Engineer: Which surface of bacterial dihydrofolate reductase does this minibinder cover?

Analyst: A patch of helices and loops where nonpolar side chains lie among charged and polar ones. The structures are computed, and every effect on binding is a prediction from a modelled interface, with nothing measured.

Engineer: The target sequence is MISLLLAMDRNRVIGSENDLPWHLPNDLKFFKEVTTGHIIIMGRKTYESIGKPLPNRKNVVLTKRHTNYPEDIKVMDGLKAVLEWNEKHPSEEFFIIGGGSIFEQTLPYADRMYITLIDEAFAGDTYFPEFEQDEWKLTTKKKGEKNVKNPYDYYFLQYDRKVD

The starting binder is PRQRLAYVIFFYLDEMSEEDAKKLDKLFDEFDEAYAKAYKDGSDRSKKEADKAFKRLKKAFDSIFGDDQ

Computed backbone of the complex, before any changes:
């Protein structure tokens, strides 16, 4: 199963200058909980922005470049290898965590999207691609708790791809 | 980038002693509150306070993982 995992604003902004334009601790907690013990898949730029492997999950970087990666990072040449790997492990949920180019490439093959929708407009330079709403079923919509540390209106959304 | 590194530090809370994790949790709370205040009020002072809170958090993280060598 291929899942996309992201937070975005009302205009589909997902990043600015290789960083997040928001701080949303409750989304960070959700991200950590949902991915613990699973496979996470990211592009080179996303890995470089975090700078370290994320513990307690299998870290995969999609790149054709031979670079010095830590031993606990799996490097794969591209999307085809990921799809073949997931086909051999159909009960495993693979989490695509970005960036924008990786989301564009993987969206056509994704079975599920976990989207934290932040009802705010941020300045940004990286966007989640537009997607056809009639191809996707909104299966979960949970309003996040707004408080002093989480000062936005935001929603945890789950979309499952409709089976033809 | 500050927000991405805060994410990494949060994930590493599971990789340290319970005592160290409690210490960093408190520093995280301070950063979370300072950032929210900077967002709400927008002043240079509040932004500087958020930067100070992040630097304290990062310094504590680096101390635990032995970056002093």
């Amino acid at each position: 199963m291929i899942s996309l995992l992201l937070a975005m604003d009302r205009n589909r902004v997902i990043g600015s200058e290789n960083d997040l334009p928001w701080h949303l601790p409750n989304d960070l907690k959700f991200f950590k909980e949902v991915t613990t013990g699973h496979i996470i898949i990211m592009g080179r730029k996303t890995y470089e922005s975090i700078g370290k492997p994320l513990p307690n999950r299998k870290n995969v970087v999609l790149t054709k470049r031979h670079t010095n990666y830590p031993e606990d990072i799996k490097v794969m040449d591209g999307l085809k290898a990921v799809l073949e790997w997931n086909e051999k492990h159909p009960s495993e949920e693979f989490f695509i965590i970005g960036g924008g180019s990786i989301f564009e490439q993987t969206l056509p093959y994704a079975d599920r999207m976990y989207i934290t929708l932040i009802d705010e407009a941020f300045a940004g330079d990286t966007y989640f691609p537009e997607f056809e709403q009639d191809e996707w079923k909104l299966t979960t919509k949970k309003k996040g708790e707004k408080n002093v540390k989480n000062p936005y209106d935001y929603y945890f959304l789950q979309y499952d791809r409709k089976v033809d | 980038p500050r927000q991405r590194l805060a994410y990494v530090i949060f994930f590493y809370l599971d990789e340290m002693s319970e005592e160290d994790a409690k210490k960093l949790d408190k520093l995280f709370d301070e950063f979370d509150e300072a950032y929210a205040k900077a967002y709400k009020d927008g002043s240079d002072r509040s932004k500087k306070e958020a930067d100070k809170a992040f630097k304290r958090l990062k310094k504590a993280f680096d101390s635990i993982f032995g970056d002093d060598q």

The first trial changes binder Glu15 to Tyr, in the loop after helix 1. What happens?

Analyst: It ranks far worse, so the starting design remains the baseline, our best so far. Glu15 rests against target Pro55 and hydrogen bonds to Asn56. Tyrosine does both and also packs against Asn56, so the contacts don't explain the drop.

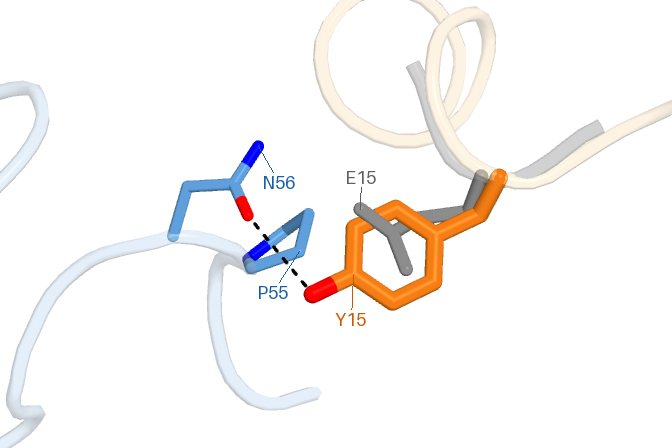
Glu15 to Tyr beside target Pro55 and Asn56, with the old side chain gray, the new one orange and target residues blue. Here and below, any dashes link polar atoms that lie close in one sampled model; the description keeps to bonds found in a majority of the models.

Engineer: What about Tyr12 to Lys, in helix 1?

Analyst: The modelled interaction gets much weaker, and Tyr12 stays. Its ring lies against target Lys52 and Pro55, and it hydrogen bonds to the backbone of Pro53. Lysine loses that bond and only grazes the surface, while binder Glu15 loses its bond to target Asn56. A positive charge beside Lys52 may add to the cost.

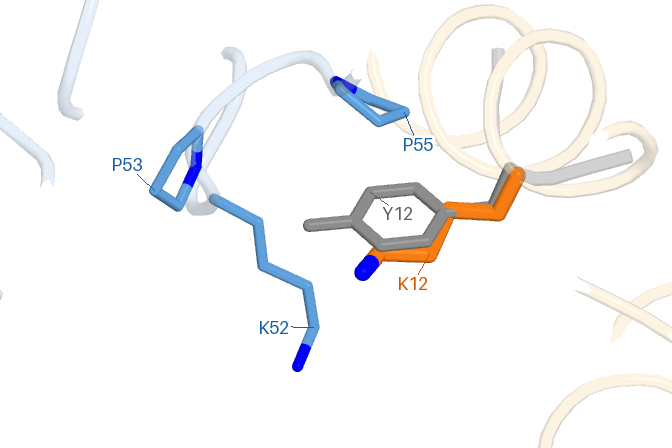
Tyr12 to Lys, with target Lys52, Pro53 and Pro55.

Engineer: Next come Pro1 to His at the N-terminus and Val8 to Phe in helix 1.

Analyst: The pair ranks lower and is dropped. Histidine keeps proline's contacts with target Asn18 and Ser49 but loses Asp19. Phenylalanine meets target Ile50 and Lys52 as valine does, yet binder Tyr12 loses touch with Lys52. The larger ring may crowd its neighbour, though either mutation could be responsible.

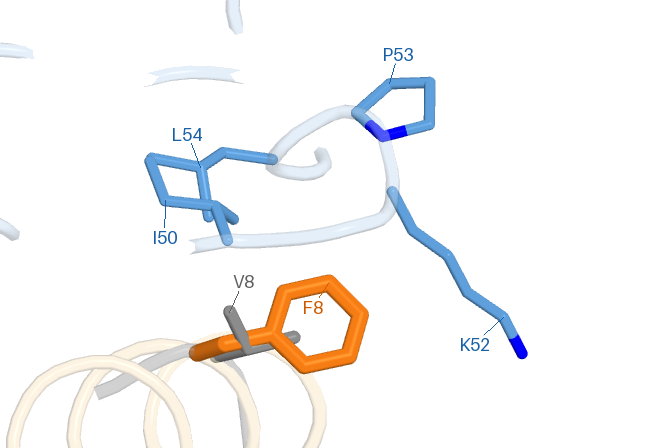
Val8 to Phe near target Ile50, Lys52, Pro53 and Leu54.

Engineer: And Arg2 to Asp, at the start of helix 1?

Analyst: That ranks worse, so Arg2 remains. Its backbone hydrogen bond to target Asp19 disappears, and binder Pro1 comes away from target Asn18, Asp19 and Ser49. Repulsion between the aspartates plausibly loosens this end of the helix.

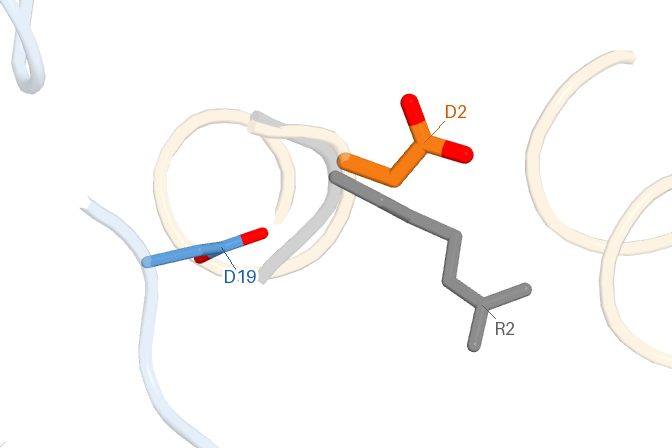
Arg2 to Asp beside target Asp19.

Engineer: How do Arg4 to Lys in helix 1 and Asp32 to Asn in helix 2 fare?

Analyst: They rank far lower, and neither is kept. Lysine preserves arginine's contacts with target Asp19, Leu20 and Ser49 and adds Ile50. Asparagine retains the hydrogen bond to target His23 but leaves Pro25 and Lys149. Binder Phe10 also loses its backbone bond to target Lys32. The damage can't be assigned to either mutation alone.

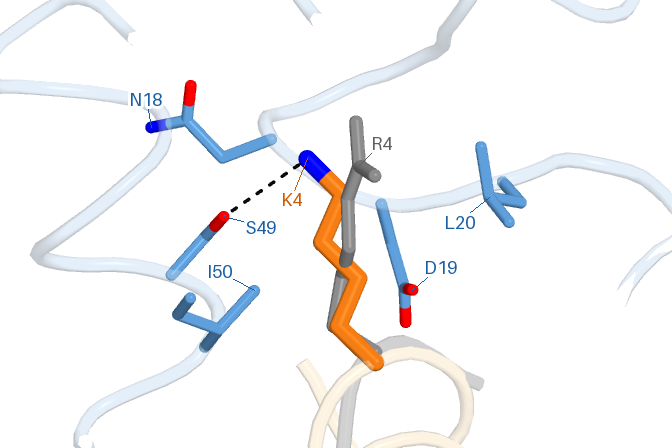
Arg4 to Lys among target Asn18, Asp19, Leu20, Ser49 and Ile50.

Engineer: What does Phe11 to Leu do, in helix 1?

Analyst: The modelled interaction gets stronger, and this becomes the baseline. Phe11 sits among target Leu28, Phe31, Lys32, Leu54, Pro55 and Arg57. Leucine keeps all but Leu28 in this model. Binder Gln3 now reaches target Leu20 and Trp22, and binder Tyr7 hydrogen bonds to target Asp27. A smaller nonpolar side chain may let the helix settle better into this largely greasy pocket.

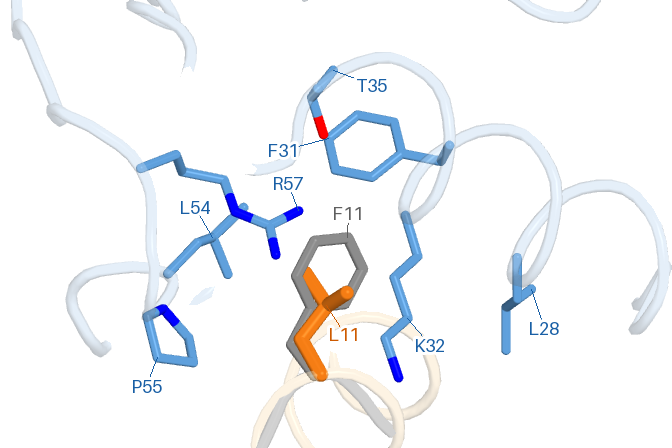
Phe11 to Leu, with target Leu28, Phe31, Lys32, Leu54, Pro55 and Arg57.

Engineer: With Leu11 in place, how does Glu15 to Tyr compare?

Analyst: It ranks worse than the new baseline, so Glu15 stays. Tyrosine again preserves the contacts with target Pro55 and Asn56, and binder Arg4 even gains a hydrogen bond to target Ser49. Glutamate's charge or flexibility may matter, but the contacts offer no explanation.

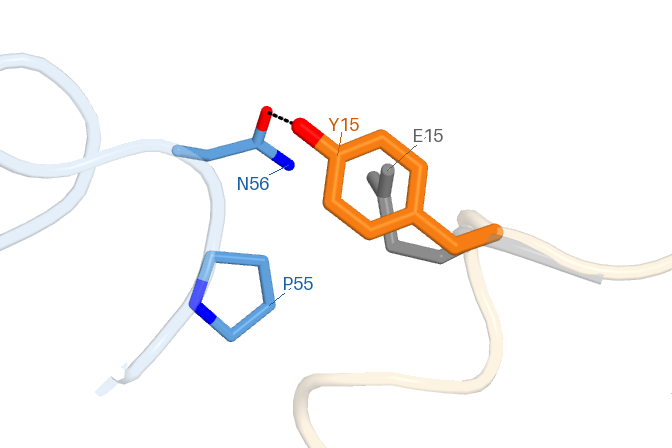
Glu15 to Tyr next to target Pro55 and Asn56.

Engineer: Now Arg4 to Met together with Asp32 to Ser?

Analyst: This design ranks higher, and both mutations join Leu11 in the baseline. Methionine gives up arginine's hydrogen bond to the backbone of target Asn18, keeps Asp19 and Leu20, and picks up Ser49. Serine holds the bond to target His23 and the contact with Lys149, losing Pro25. Binder Tyr7 trades its bond to target Asp27 for one to the backbone of Leu24. An uncharged chain may suit the space beside Leu20, but the credit belongs to the pair.

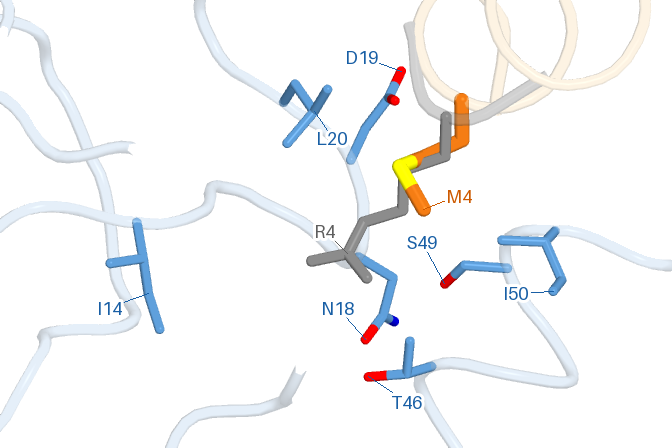
Arg4 to Met among target Ile14, Asn18, Asp19, Leu20, Ser49 and Ile50.

Engineer: What about Tyr7 to Met, in helix 1?

Analyst: It ranks about the same, so the baseline stands. Tyrosine touches target Leu20, His23 and Leu28 and bonds to the backbone of Leu24. Methionine keeps only Leu28 and adds Ile50. Binder Gln3 gains contact with target Trp22 and His23, which may compensate.

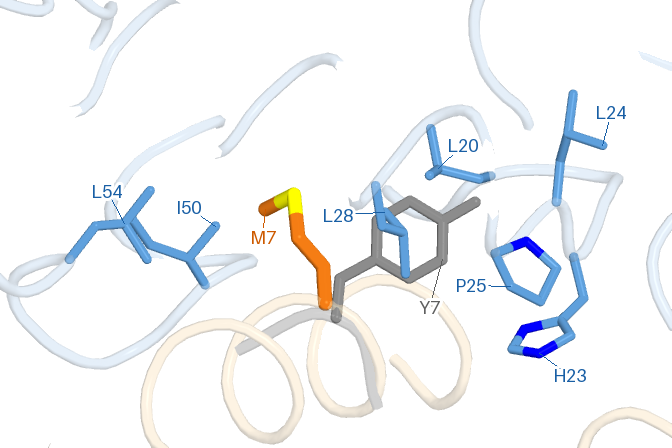
Tyr7 to Met, with target Leu20, His23, Leu24, Leu28 and Ile50.

Engineer: And Tyr7 to Met combined with Glu33 to Val, in helix 2?

Analyst: The ranking hardly moves, and neither is adopted. Met7 touches only target Leu28, with binder Gln3 again reaching target Trp22 and His23. Valine lies against target Lys149 as glutamate does.

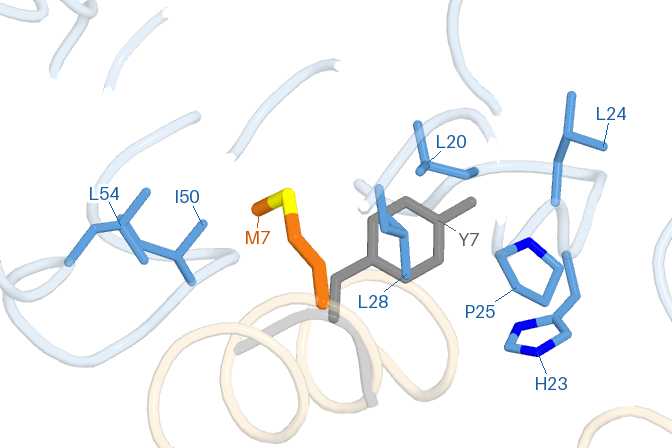
Tyr7 to Met near target Leu20, His23, Leu24 and Leu28.

Engineer: What does Glu33 to Val do alone?

Analyst: The modelled interaction is essentially unchanged, so Glu33 remains. Valine keeps target Lys149 and adds Val148. The acid seems dispensable here, perhaps because binder Asp29 supplies the salt bridge to Lys149.

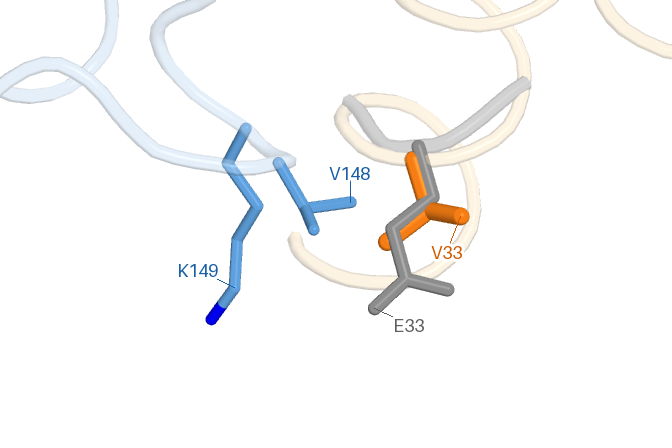
Glu33 to Val beside target Val148 and Lys149.

Engineer: Further along helix 2, what about Ala36 to Met?

Analyst: That ranks far worse and is discarded. Alanine touches target Pro151, and methionine extends to His23 and Tyr152 as well. But binder Tyr39 loses its hydrogen bond to target Glu120, and binder Tyr7 leaves target His23. The extra bulk probably disturbs a close fit.

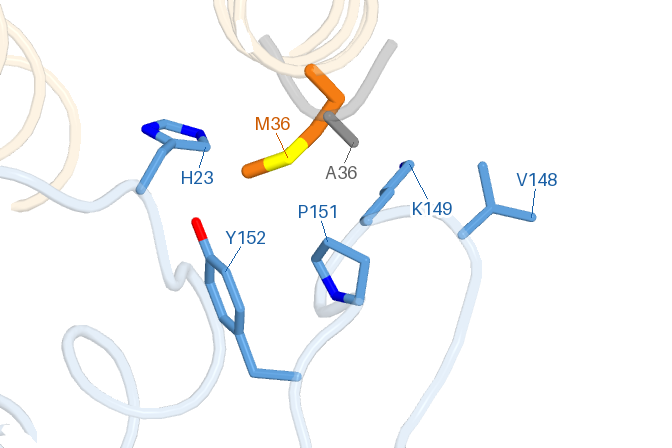
Ala36 to Met, with target His23, Pro151 and Tyr152.

Engineer: Next are Phe10 to Tyr in helix 1 and Leu24 to Thr in helix 2.

Analyst: They rank level with the baseline, which stays. Either ring rests on target Leu28 and Lys29, and the added hydroxyl finds no partner on the target. Binder position 24 makes no lasting target contact as leucine or threonine.

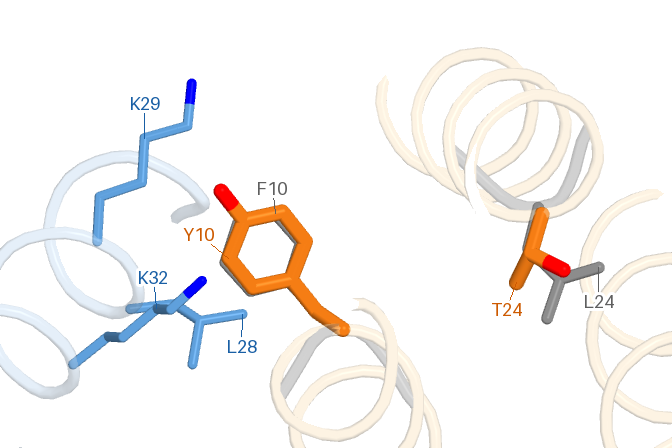
Phe10 to Tyr and Leu24 to Thr, with target Leu28, Lys29 and Lys32.

Engineer: How about Leu11 to Lys with Tyr12 to Val?

Analyst: The design ranks far lower and is set aside. In the baseline, Leu11 nestles among target Leu28, Phe31, Lys32 and Leu54, next to Tyr12 and its bond to the target's Pro53 backbone. The variant can't be placed reliably, so its contacts are unknown. Burying a charge and removing the ring could each be costly.

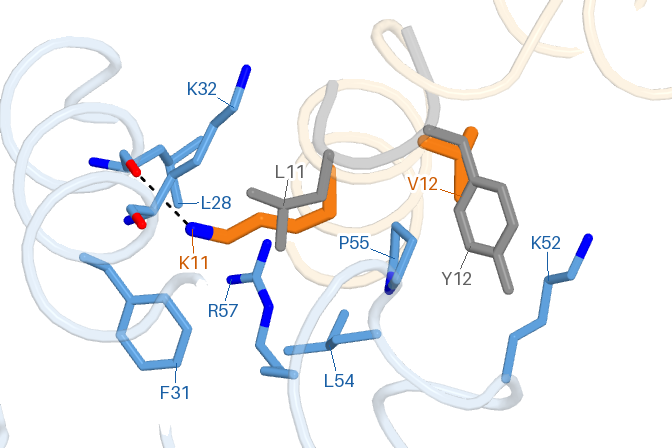
Leu11 to Lys and Tyr12 to Val, with target Leu28, Phe31, Lys52, Leu54 and Pro55.

Engineer: Back at the N-terminus, Pro1 to Gly?

Analyst: There is no real change in rank, and Pro1 stays. Glycine only brushes target Asn18, Asp19 and Ser49, where proline sits snugly. Binder Gln3 switches its hydrogen bond from target His23 to the backbone of Leu20. Proline's packing appears to contribute little.

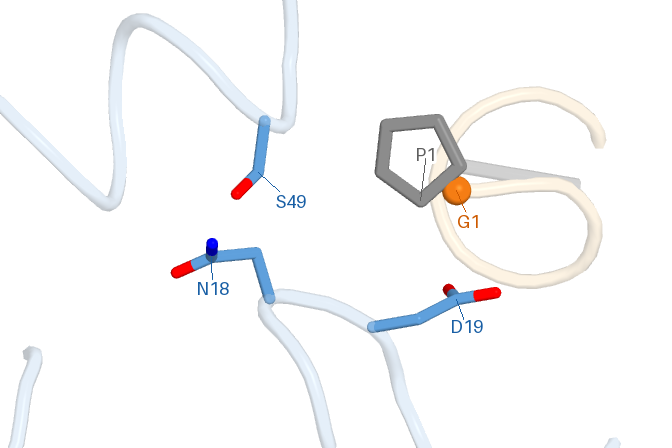
Pro1 to Gly beside target Asn18, Asp19 and Ser49.

Engineer: What about Tyr7 to Met with Phe65 to Tyr, in helix 3?

Analyst: It ranks much like the baseline and isn't carried forward. Met7 keeps target Leu28 while losing tyrosine's other contacts. Phe65 has no consistent target contact, and Tyr65 only skims target Lys52, so it probably has little to offer the interface.

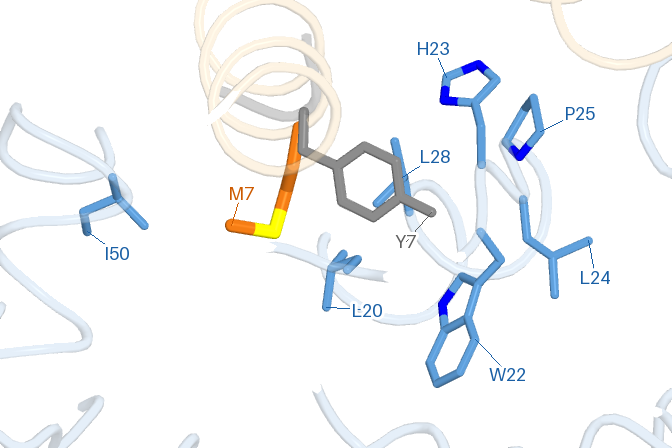
Tyr7 to Met near target Leu20, Trp22, His23, Leu24 and Leu28.

Engineer: And Tyr12 to Phe with Phe61 to Ile, also in helix 3?

Analyst: The modelled interaction gets far weaker, so the baseline holds. Phe12 keeps target Pro55 but loses Lys52 and, lacking a hydroxyl, the bond to Pro53. Ile61 loses Phe61's contact with Lys52 too. Binder Tyr7 also gives up its bond to target Leu24. The missing hydroxyl is a plausible cause, but this pair doesn't isolate it.

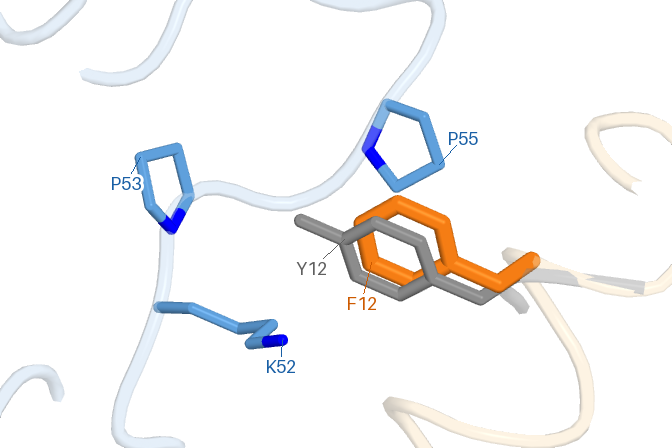
Tyr12 to Phe, with target Lys52, Pro53 and Pro55.

Engineer: Which design is best overall?

Analyst: The one carrying Arg4 to Met, Phe11 to Leu and Asp32 to Ser. It ranks far better than the start, with a confidently predicted interface.

Its sequence is PRQMLAYVIFLYLDEMSEEDAKKLDKLFDEFSEAYAKAYKDGSDRSKKEADKAFKRLKKAFDSIFGDDQ

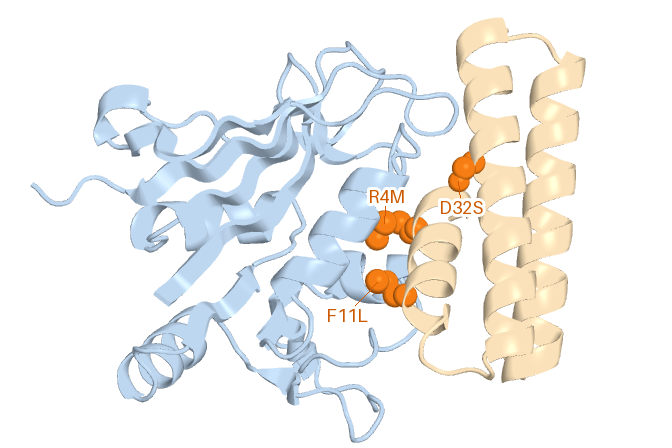
The final complex, with the target pale blue, the binder pale orange and the side chains that differ from the start as orange spheres.

Engineer: So what does this target want from a binder?

Analyst: On helix 1, the predictions favor leucine at position 11, in the pocket by target Phe31 and Leu54, and tyrosine at 12, bonding to the backbone of target Pro53. They prefer glutamate to tyrosine at 15, and arginine to aspartate at 2, beside target Asp19. Methionine at 4, against target Leu20, is favored together with serine at 32, which bonds to target His23.

On helix 2, they favor a small residue at 36, where alanine leaves binder Tyr39 bonded to target Glu120. Positions 1, 7, 10 and 33 tolerate some variation. The things to avoid are bulk at 36, an acid at 2, losing the tyrosine at 12 and, less certainly, a charge at 11 or a large ring at 8.